# Nanobody mutations at the interface with a Bilophila RelE/ParE toxin

The target is a type II toxin-antitoxin system RelE/ParE family toxin from Bilophila.

Target sequence: MSADQYYKVNWLRLALRDMREIATYIAQDSPKAGKAVVERIWQEGQRLCSLADRGRPGRVPGTRELVLDGLPYFLAYRVKGRTVQILRVIHTSRQWPLQ

Starting nanobody, numbered sequentially rather than by an antibody scheme: QVQLQESGGGLVQAGGSLRLSCAGSGRTSGIFNMAWFRQAPGKEREFVSSIIRDDGGTVYRDSVKGRFTIARDNAANAVYLQMNSLKPEDTAVYYCAAFDLYELRFYWGQGTQVTVSS

This is the structural model for those sequences.
Amino acid sequence: MSADQYYKVNWLRLALRDMREIATYIAQDSPKAGKAVVERIWQEGQRLCSLADRGRPGRVPGTRELVLDGLPYFLAYRVKGRTVQILRVIHTSRQWPLQ
Amino acid sequence: QVQLQESGGGLVQAGGSLRLSCAGSGRTSGIFNMAWFRQAPGKEREFVSSIIRDDGGTVYRDSVKGRFTIARDNAANAVYLQMNSLKPEDTAVYYCAAFDLYELRFYWGQGTQVTVSS
């Protein structure tokens, strides 16, 4: 992607709900770990503003997937014009998509 | 649950046209996109085209670009596939699919046969 291509990153309501659920789940054992994981997921998603093509073509047509290094999550997202829309935050052990 | 019903398949001569329809019913509030897939005898099911429900963004398989057009009617929960310049290799059962972003799953219709004779 050219260096002059910058995207706005928009987290859909469902993706924000995923983030809260991840934080809540991990925080049951470690509030500090829950916060840290969610902050890393947020930071990785925000980097799509300059790396929108970094994810691979997704299993659902019209989407892309970004596997988050060192975390058991990936982002399902799409590019619409100059906006990256983060659709969901999905645990890598989850069956996706269900057929 | 979403239920999908295809129609419009049939037999057509090469170079001809067909219009497929897919009507959705049931709980459709989570549907992100609707799509057409096809499966020829002895082959894997393959993607043909999709349309995003909210903004109409489309994707086409390369081999159908310029010949097929997908369209939507959100009020009717319907999607259509206009197939022009049909070739014998387009012969397949065509399936309508809908992806629910909330449930993270596809729903499938029963399929409609398209046969293109040379």

Nothing here has been assayed; all structures and effects on binding are model predictions.

## The CDR contacts with target V60, R78 and L98

Think of F32H+I52E+F99S as a large predicted downgrade to binding from the starting design, which remains the current lead. In that design, CDR1 F32 rests against target T63, R78 and L87, CDR2 I52 against target R78, and CDR3 F99 against target V60, W96 and P97. The candidate cannot be placed reliably on the target, plausibly because polar side chains replace so much nonpolar packing.

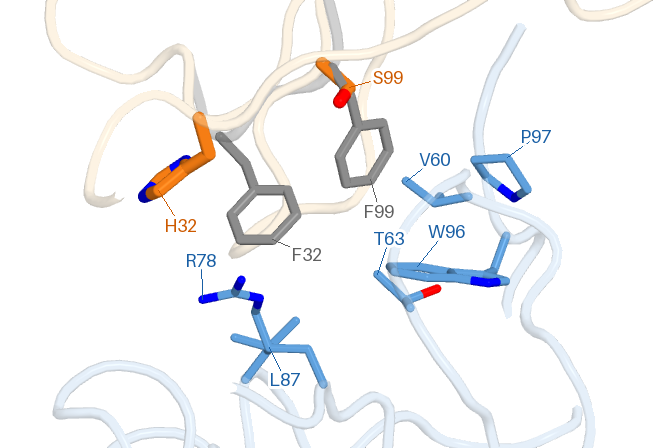
F32H and F99S overlaid on the earlier pose near target V60, R78, L87 and W96, with old side chains gray, new ones orange and target residues blue. Each close-up shows one of several predicted models, with close polar atoms joined by dashes; the description keeps to bonds found in a majority of the models.

What happens to predicted binding with D55Q+R105S+F106V is that it drops sharply. Glutamine lacks the charge that lets CDR2 D55 form salt bridges with target R78 and K80. In CDR3, smaller residues replace R105, which lies against target L98, and F106, which covers target V60 and P97. No dependable pose emerges, and either lost charge or lost packing could be responsible.

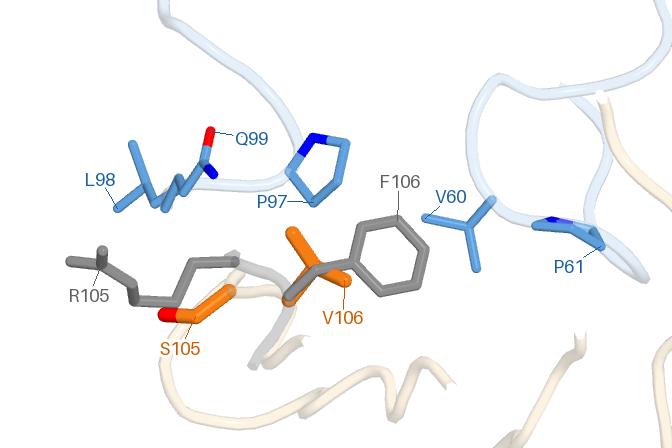
F106V and R105S beside target V60, P97 and L98.

For S50I+Y102E+L104Y, the computed outcome is a binder likely far looser than the current lead. CDR2 S50 originally grazes target P61. In CDR3, Y102 leans on target L14 and R17, while L104 sits among target R88, I90, R94 and W96. Added bulk at binder positions 50 and 104 may crowd these sites, but the candidate's placement is too uncertain to tell.

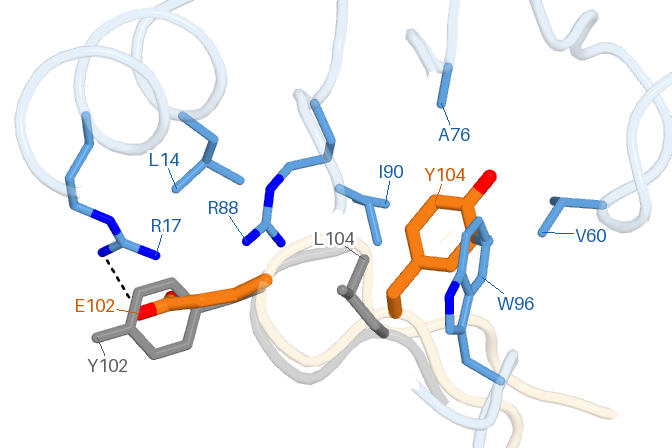
L104Y and Y102E with target L14, R17, R88, I90 and W96.

Next to the current lead, F32L+F99Y+R105S is predicted to bind much worse. Leucine removes the binder ring facing target T63, R78 and L87, tyrosine adds a hydroxyl near the nonpolar target V60, W96 and P97, and serine shortens the side chain beside target L98. Although both phenylalanine replacements look conservative, the model finds no convincing complex.

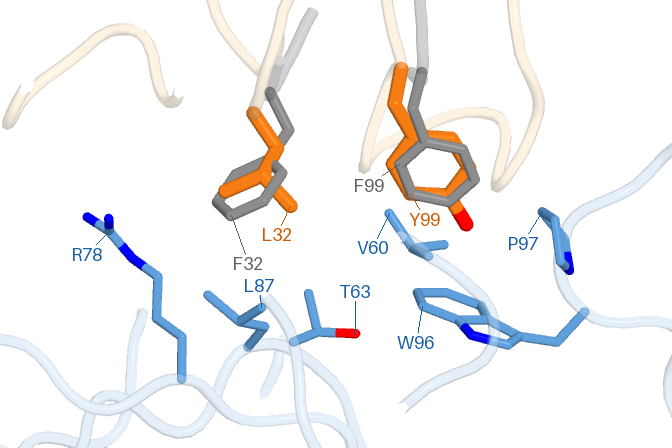
F32L and F99Y with target V60, T63, R78, L87, W96 and P97.

## CDR3 and the arginine-rich surface

Think of S29A+I52A+L104E as a major downgrade to modelled binding. CDR1 S29 has no persistent target contact to lose, whereas alanine at binder position 52 removes most of the side chain that meets target R78. Glutamate at binder position 104 could complement target R88 and R94, but this combination yields no trustworthy pose in which to check.

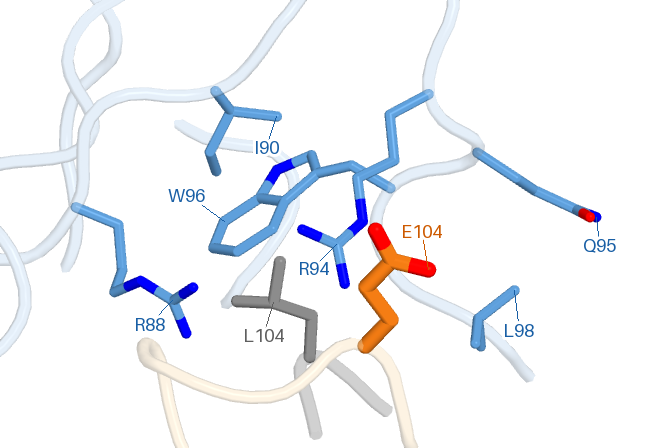
L104E superimposed on the earlier pose, near target R88, I90, R94 and W96.

With N33L+Y102E+L104E, predicted binding goes up. Binder E102 forms salt bridges with target R13 and R17, while retaining the packing on target L14 and R17 and the backbone hydrogen bond to target R88. Binder E104 pairs with target R88 and R94 and keeps its main-chain bond to target L98. Acidic side chains plausibly suit this positively charged surface.

There are losses too. In CDR1, L33 only brushes target V60 and P61, where N33 hydrogen-bonded to the P61 backbone. Binder F32 also loses target T63, and binder F106 loses its backbone bond to target L98. The candidate becomes the current lead, with all three mutations carried forward.

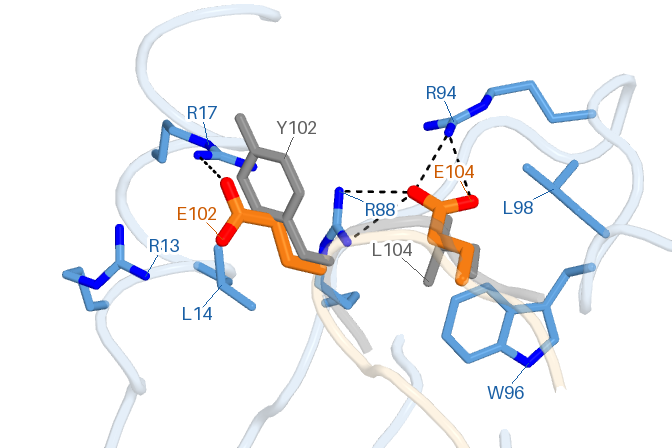
L104E and Y102E among target R13, R17, R88 and R94.

For F99R+E102R+E104I, the predicted result is a far looser binder than the current lead. The mutations remove the acids paired with target R13, R17, R88 and R94, and put a charge where binder F99 covers target V60, W96 and P97. Repulsion between binder R102 and the target arginines is a reasonable inference, though no reliable structure supports it.

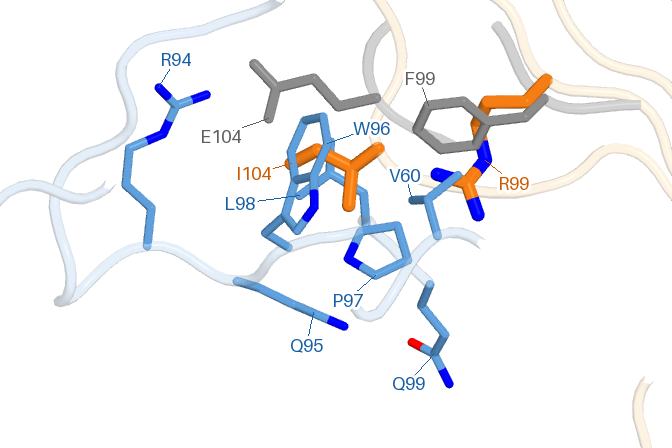
E104I and F99R laid onto the earlier pose beside target V60, R94, W96 and P97.

## The loop around target P61 and its neighboring patches

Next to the current lead, L33P+S50D+I52L is expected to bind much more weakly. Binder L33 and S50 lie at the edge of target P61, and binder I52 meets target R78. Proline may distort the nanobody backbone, aspartate brings a charge close to a nonpolar ring, and leucine changes the side-chain branching. The pose is unresolved, and these possibilities cannot be separated.

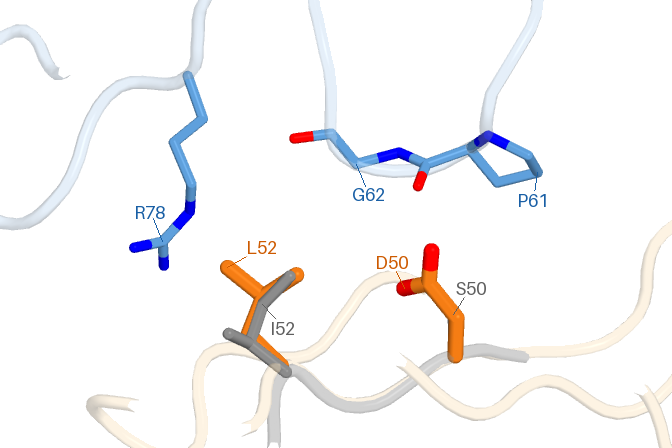
I52L and S50D overlaid on the earlier pose with target P61, G62 and R78.

Think of E102Y+E104L as a steep downgrade to predicted binding. The restored binder Y102 contacts target L14 and hydrogen-bonds to target R17, while binder L104 returns to target R88, I90, R94 and W96. Binder F106 regains its backbone bond to target L98, but the glutamate salt bridges disappear. Since L33 is retained, this comparison isolates the pair: together, the glutamates are favored over the original tyrosine and leucine.

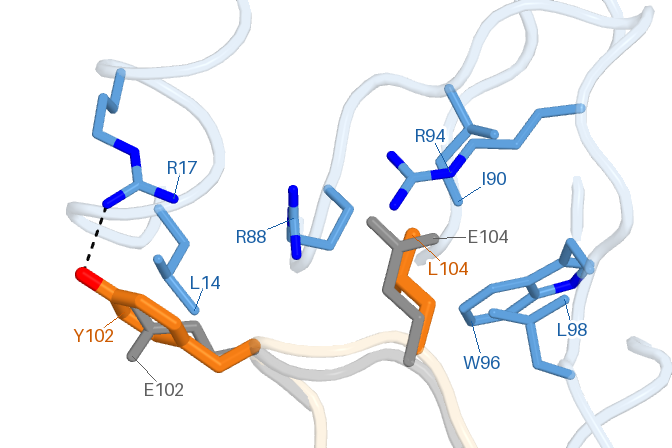
E104L and E102Y with target L14, R17, R88, I90 and R94.

What happens to computed binding with F32L+S50E+E104H is that it falls a long way. The binder gives up its aromatic ring against target R78 and L87 and gains a long acid beside target P61. Histidine, mostly neutral, is unlikely to sustain the salt bridges from binder position 104 to target R88 and R94. The model settles on no clear arrangement.

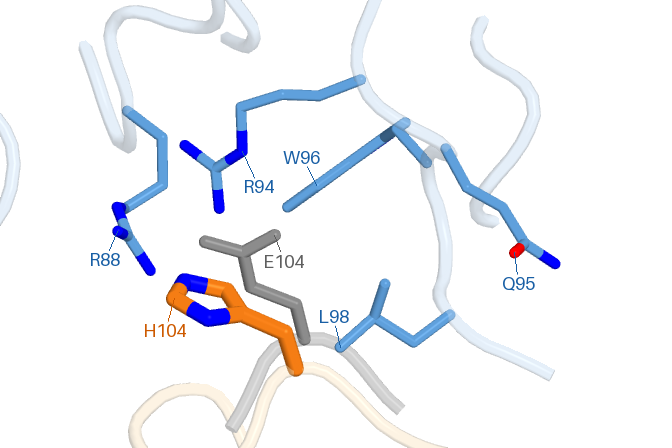
E104H placed on the earlier pose near target R88, R94, W96 and L98.

For S50T+V59Y+F99W, the modelled outcome is a binder likely looser than the current lead. Binder T50 still only skims target P61, CDR2 Y59 makes fuller contact with target G62, and binder W99 keeps target V60, W96 and P97 as partners. Binder F37 also gains packing against target P61, and binder F106 recovers its backbone bond to target L98. These contacts do not explain the decline.

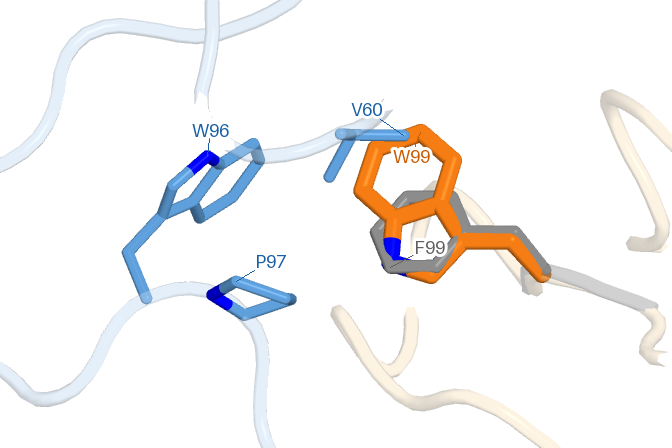
F99W against target V60, W96 and P97.

Compared with the current lead, L33Q+L101R+E102Y binds far worse in the prediction. CDR3 L101 normally nestles against target L14, L87 and R88, so arginine would bring positive charge to a partly nonpolar site that is already basic. Binder position 102 also loses its acid, and position 33 becomes polar beside target P61. No credible pose is available to show the new contacts.

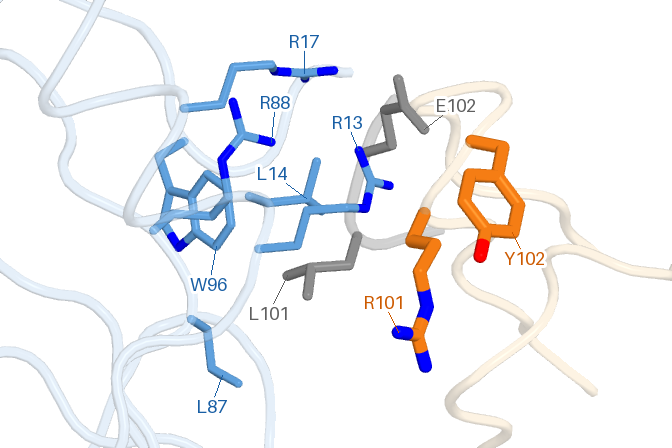
L101R and E102Y superimposed on the earlier pose with target R13, L14, R17, L87 and R88.

## CDR2 and the strand bearing target R78

Think of F32L+S50F+D55Y as a large downgrade to expected binding. Both binder F32 and D55 engage target R78, by packing and by charge respectively, and D55 also pairs with target K80. The mutations probably erode that patch while forcing a large ring next to target P61, although the candidate's position on the target remains uncertain.

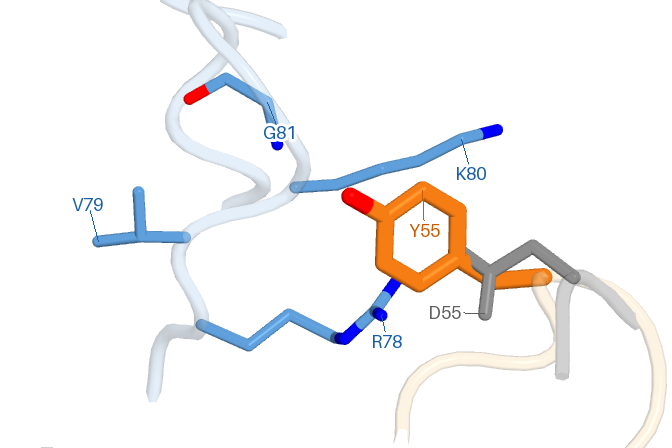
D55Y laid onto the earlier pose beside target R78, V79, K80 and G81.

With R53M+F106Y, predicted binding rises. Neither arginine nor methionine at CDR2 position 53 holds a lasting target contact, and CDR3 Y106 rests on target P97 as phenylalanine did. The new interaction is a salt bridge from neighboring binder D54 to target R78. Removing the adjacent positive charge may free D54 to form it, but neither mutation is tested alone. Both are carried into the current lead.

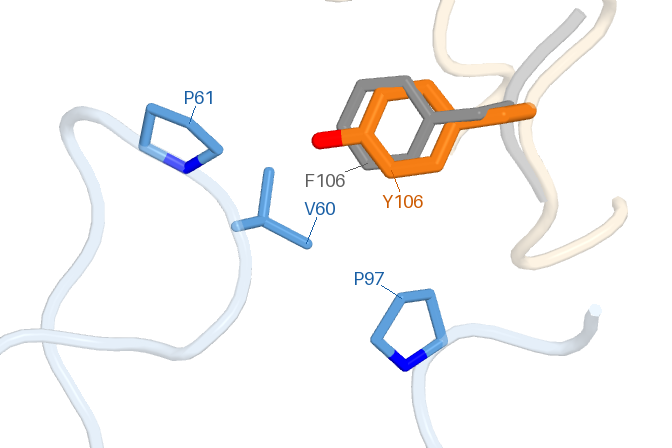
F106Y with target V60, P61 and P97.

## CDR3 along target R88 and the C-terminal tail

For G57S+E102L+E104G, the computed outcome is a binder likely tighter than the current lead. CDR2 S57 makes glancing contact with target R78. Binder positions 102 and 104 lose their packing and their salt bridges to target R17, R88 and R94, yet keep their backbone hydrogen bonds to target R88 and L98. Binder Y106 gains a main-chain bond to target L98.

Those salt bridges are therefore dispensable in this setting. Glycine may let CDR3 settle along the target's tail, although the contacts explain the gain only in part. All three mutations pass into the current lead.

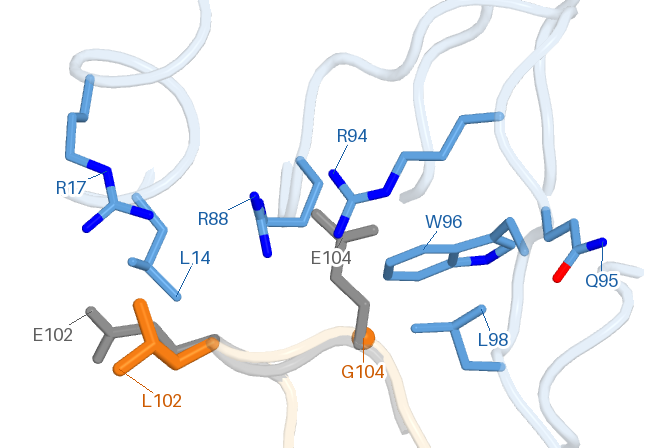
E104G and E102L near target L14, R17, R88, R94 and L98.

Next to the current lead, F99V+L102E is predicted to bind far worse. Binder E102 recovers salt bridges with target R13 and R17, but binder V99 reaches only target V60, losing W96 and P97. Nearby, binder L101 trades target L14 and R88 packing for W96, and binder F32 picks up target V60. This suggests that neighbors shift toward the space left by the ring, at a cost the restored charge pairs do not offset.

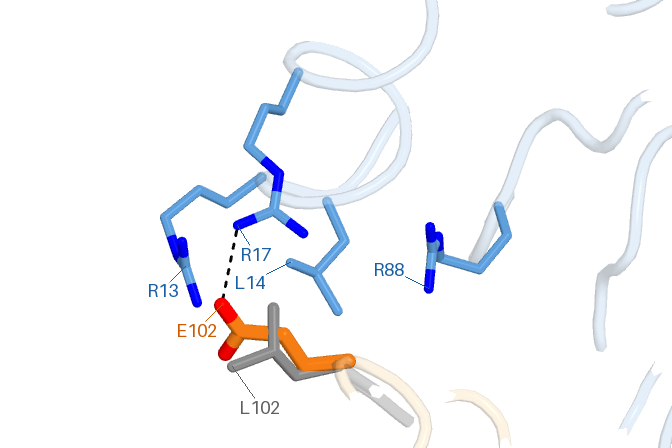
L102E with target R13, L14, R17 and R88.

Think of S50T+D54V+Y106D as a severe downgrade to modelled binding. In the current lead, binder S50 sits against target P61, binder D54 pairs with target R78, and binder Y106 covers target P97. Valine cannot make the salt bridge, aspartate is a poor substitute for a ring against proline, and threonine adds bulk. Any of these could contribute, and no well-defined complex results.

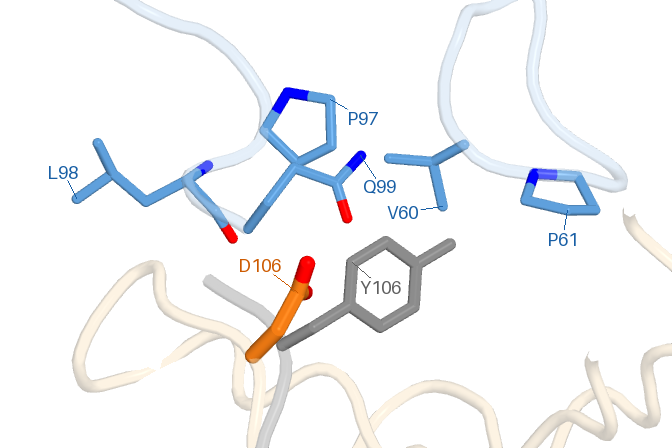
Y106D overlaid on the earlier pose near target V60, P61, P97 and L98.

What happens to predicted binding with F32S+I52L+F99E is that it goes far down. Serine strips away the binder ring against target T63, R78 and L87, while leucine reshapes the adjoining contact with target R78. Glutamate would face target V60, W96 and P97, none of which can balance its charge. The lack of a reliable pose is consistent with a disrupted hydrophobic center.

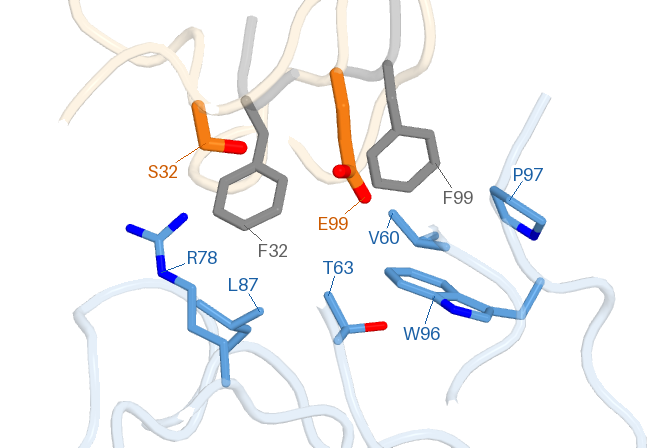
F99E and F32S with target V60, T63, R78, L87, W96 and P97.

For L102Y+G104L+Y106F, the expected outcome is a much looser binder than the current lead. With the original CDR3 restored, binder Y102 gains packing against target L14, binder L104 meets target R88 and I90, and binder F106 stays on target P97. The backbone bonds at these positions persist, but binder F32 loses target T63. The bulkier loop may seat the nanobody less well, though the contacts hardly account for so large a drop.

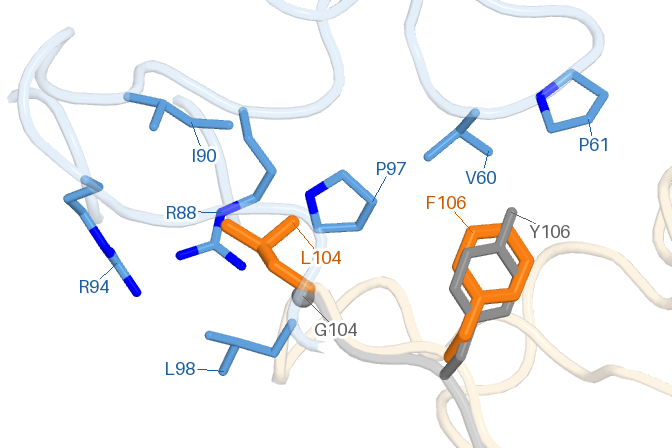
G104L and Y106F beside target R88, I90, P97 and L98.

## The interface as a whole

The best design overall is N33L+R53M+G57S+Y102L+L104G+F106Y relative to the start. It is predicted to bind far better than the starting nanobody, and its interface is modelled with confidence.

Final sequence: QVQLQESGGGLVQAGGSLRLSCAGSGRTSGIFLMAWFRQAPGKEREFVSSIIMDDGSTVYRDSVKGRFTIARDNAANAVYLQMNSLKPEDTAVYYCAAFDLLEGRYYWGQGTQVTVSS

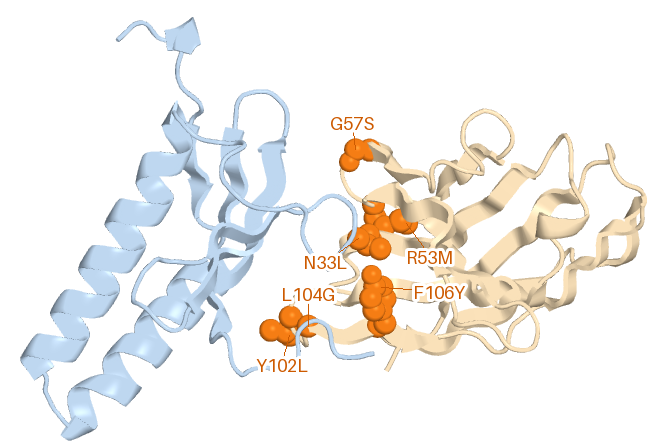
The final complex, with the target pale blue, the binder pale orange and side chains that differ from the start shown as orange spheres.

The predictions favor a hydrophobic center on the binder: F99 against target V60, W96 and P97, F32 against target T63, R78 and L87, and L101 against target L14, L87 and R88. Every candidate that changes one of these fares worse, though always alongside other mutations. Around this center, binder L33, framework F47 and a small S50 meet target P61. Target R78 is matched by binder I52 and the acids D54 and D55, with D55 also touching target K80.

In CDR3, the favored design uses backbone hydrogen bonds, from binder positions 101 and 102 to target R88 and from 104 and 106 to target L98. Binder R105 lies against target L98, and an aromatic ring at 106 covers target P97. At binder positions 102 and 104, paired glutamates are preferred to tyrosine and leucine, while L102 and G104, accompanied by S57, do better still in the model.

The predictions argue against combinations that shrink or add charge to the hydrophobic center, enlarge binder position 50, remove the CDR2 acids or the ring at 106, or restore Y102 together with L104. On this target, extra packing or added salt bridges do not by themselves signal tighter predicted binding.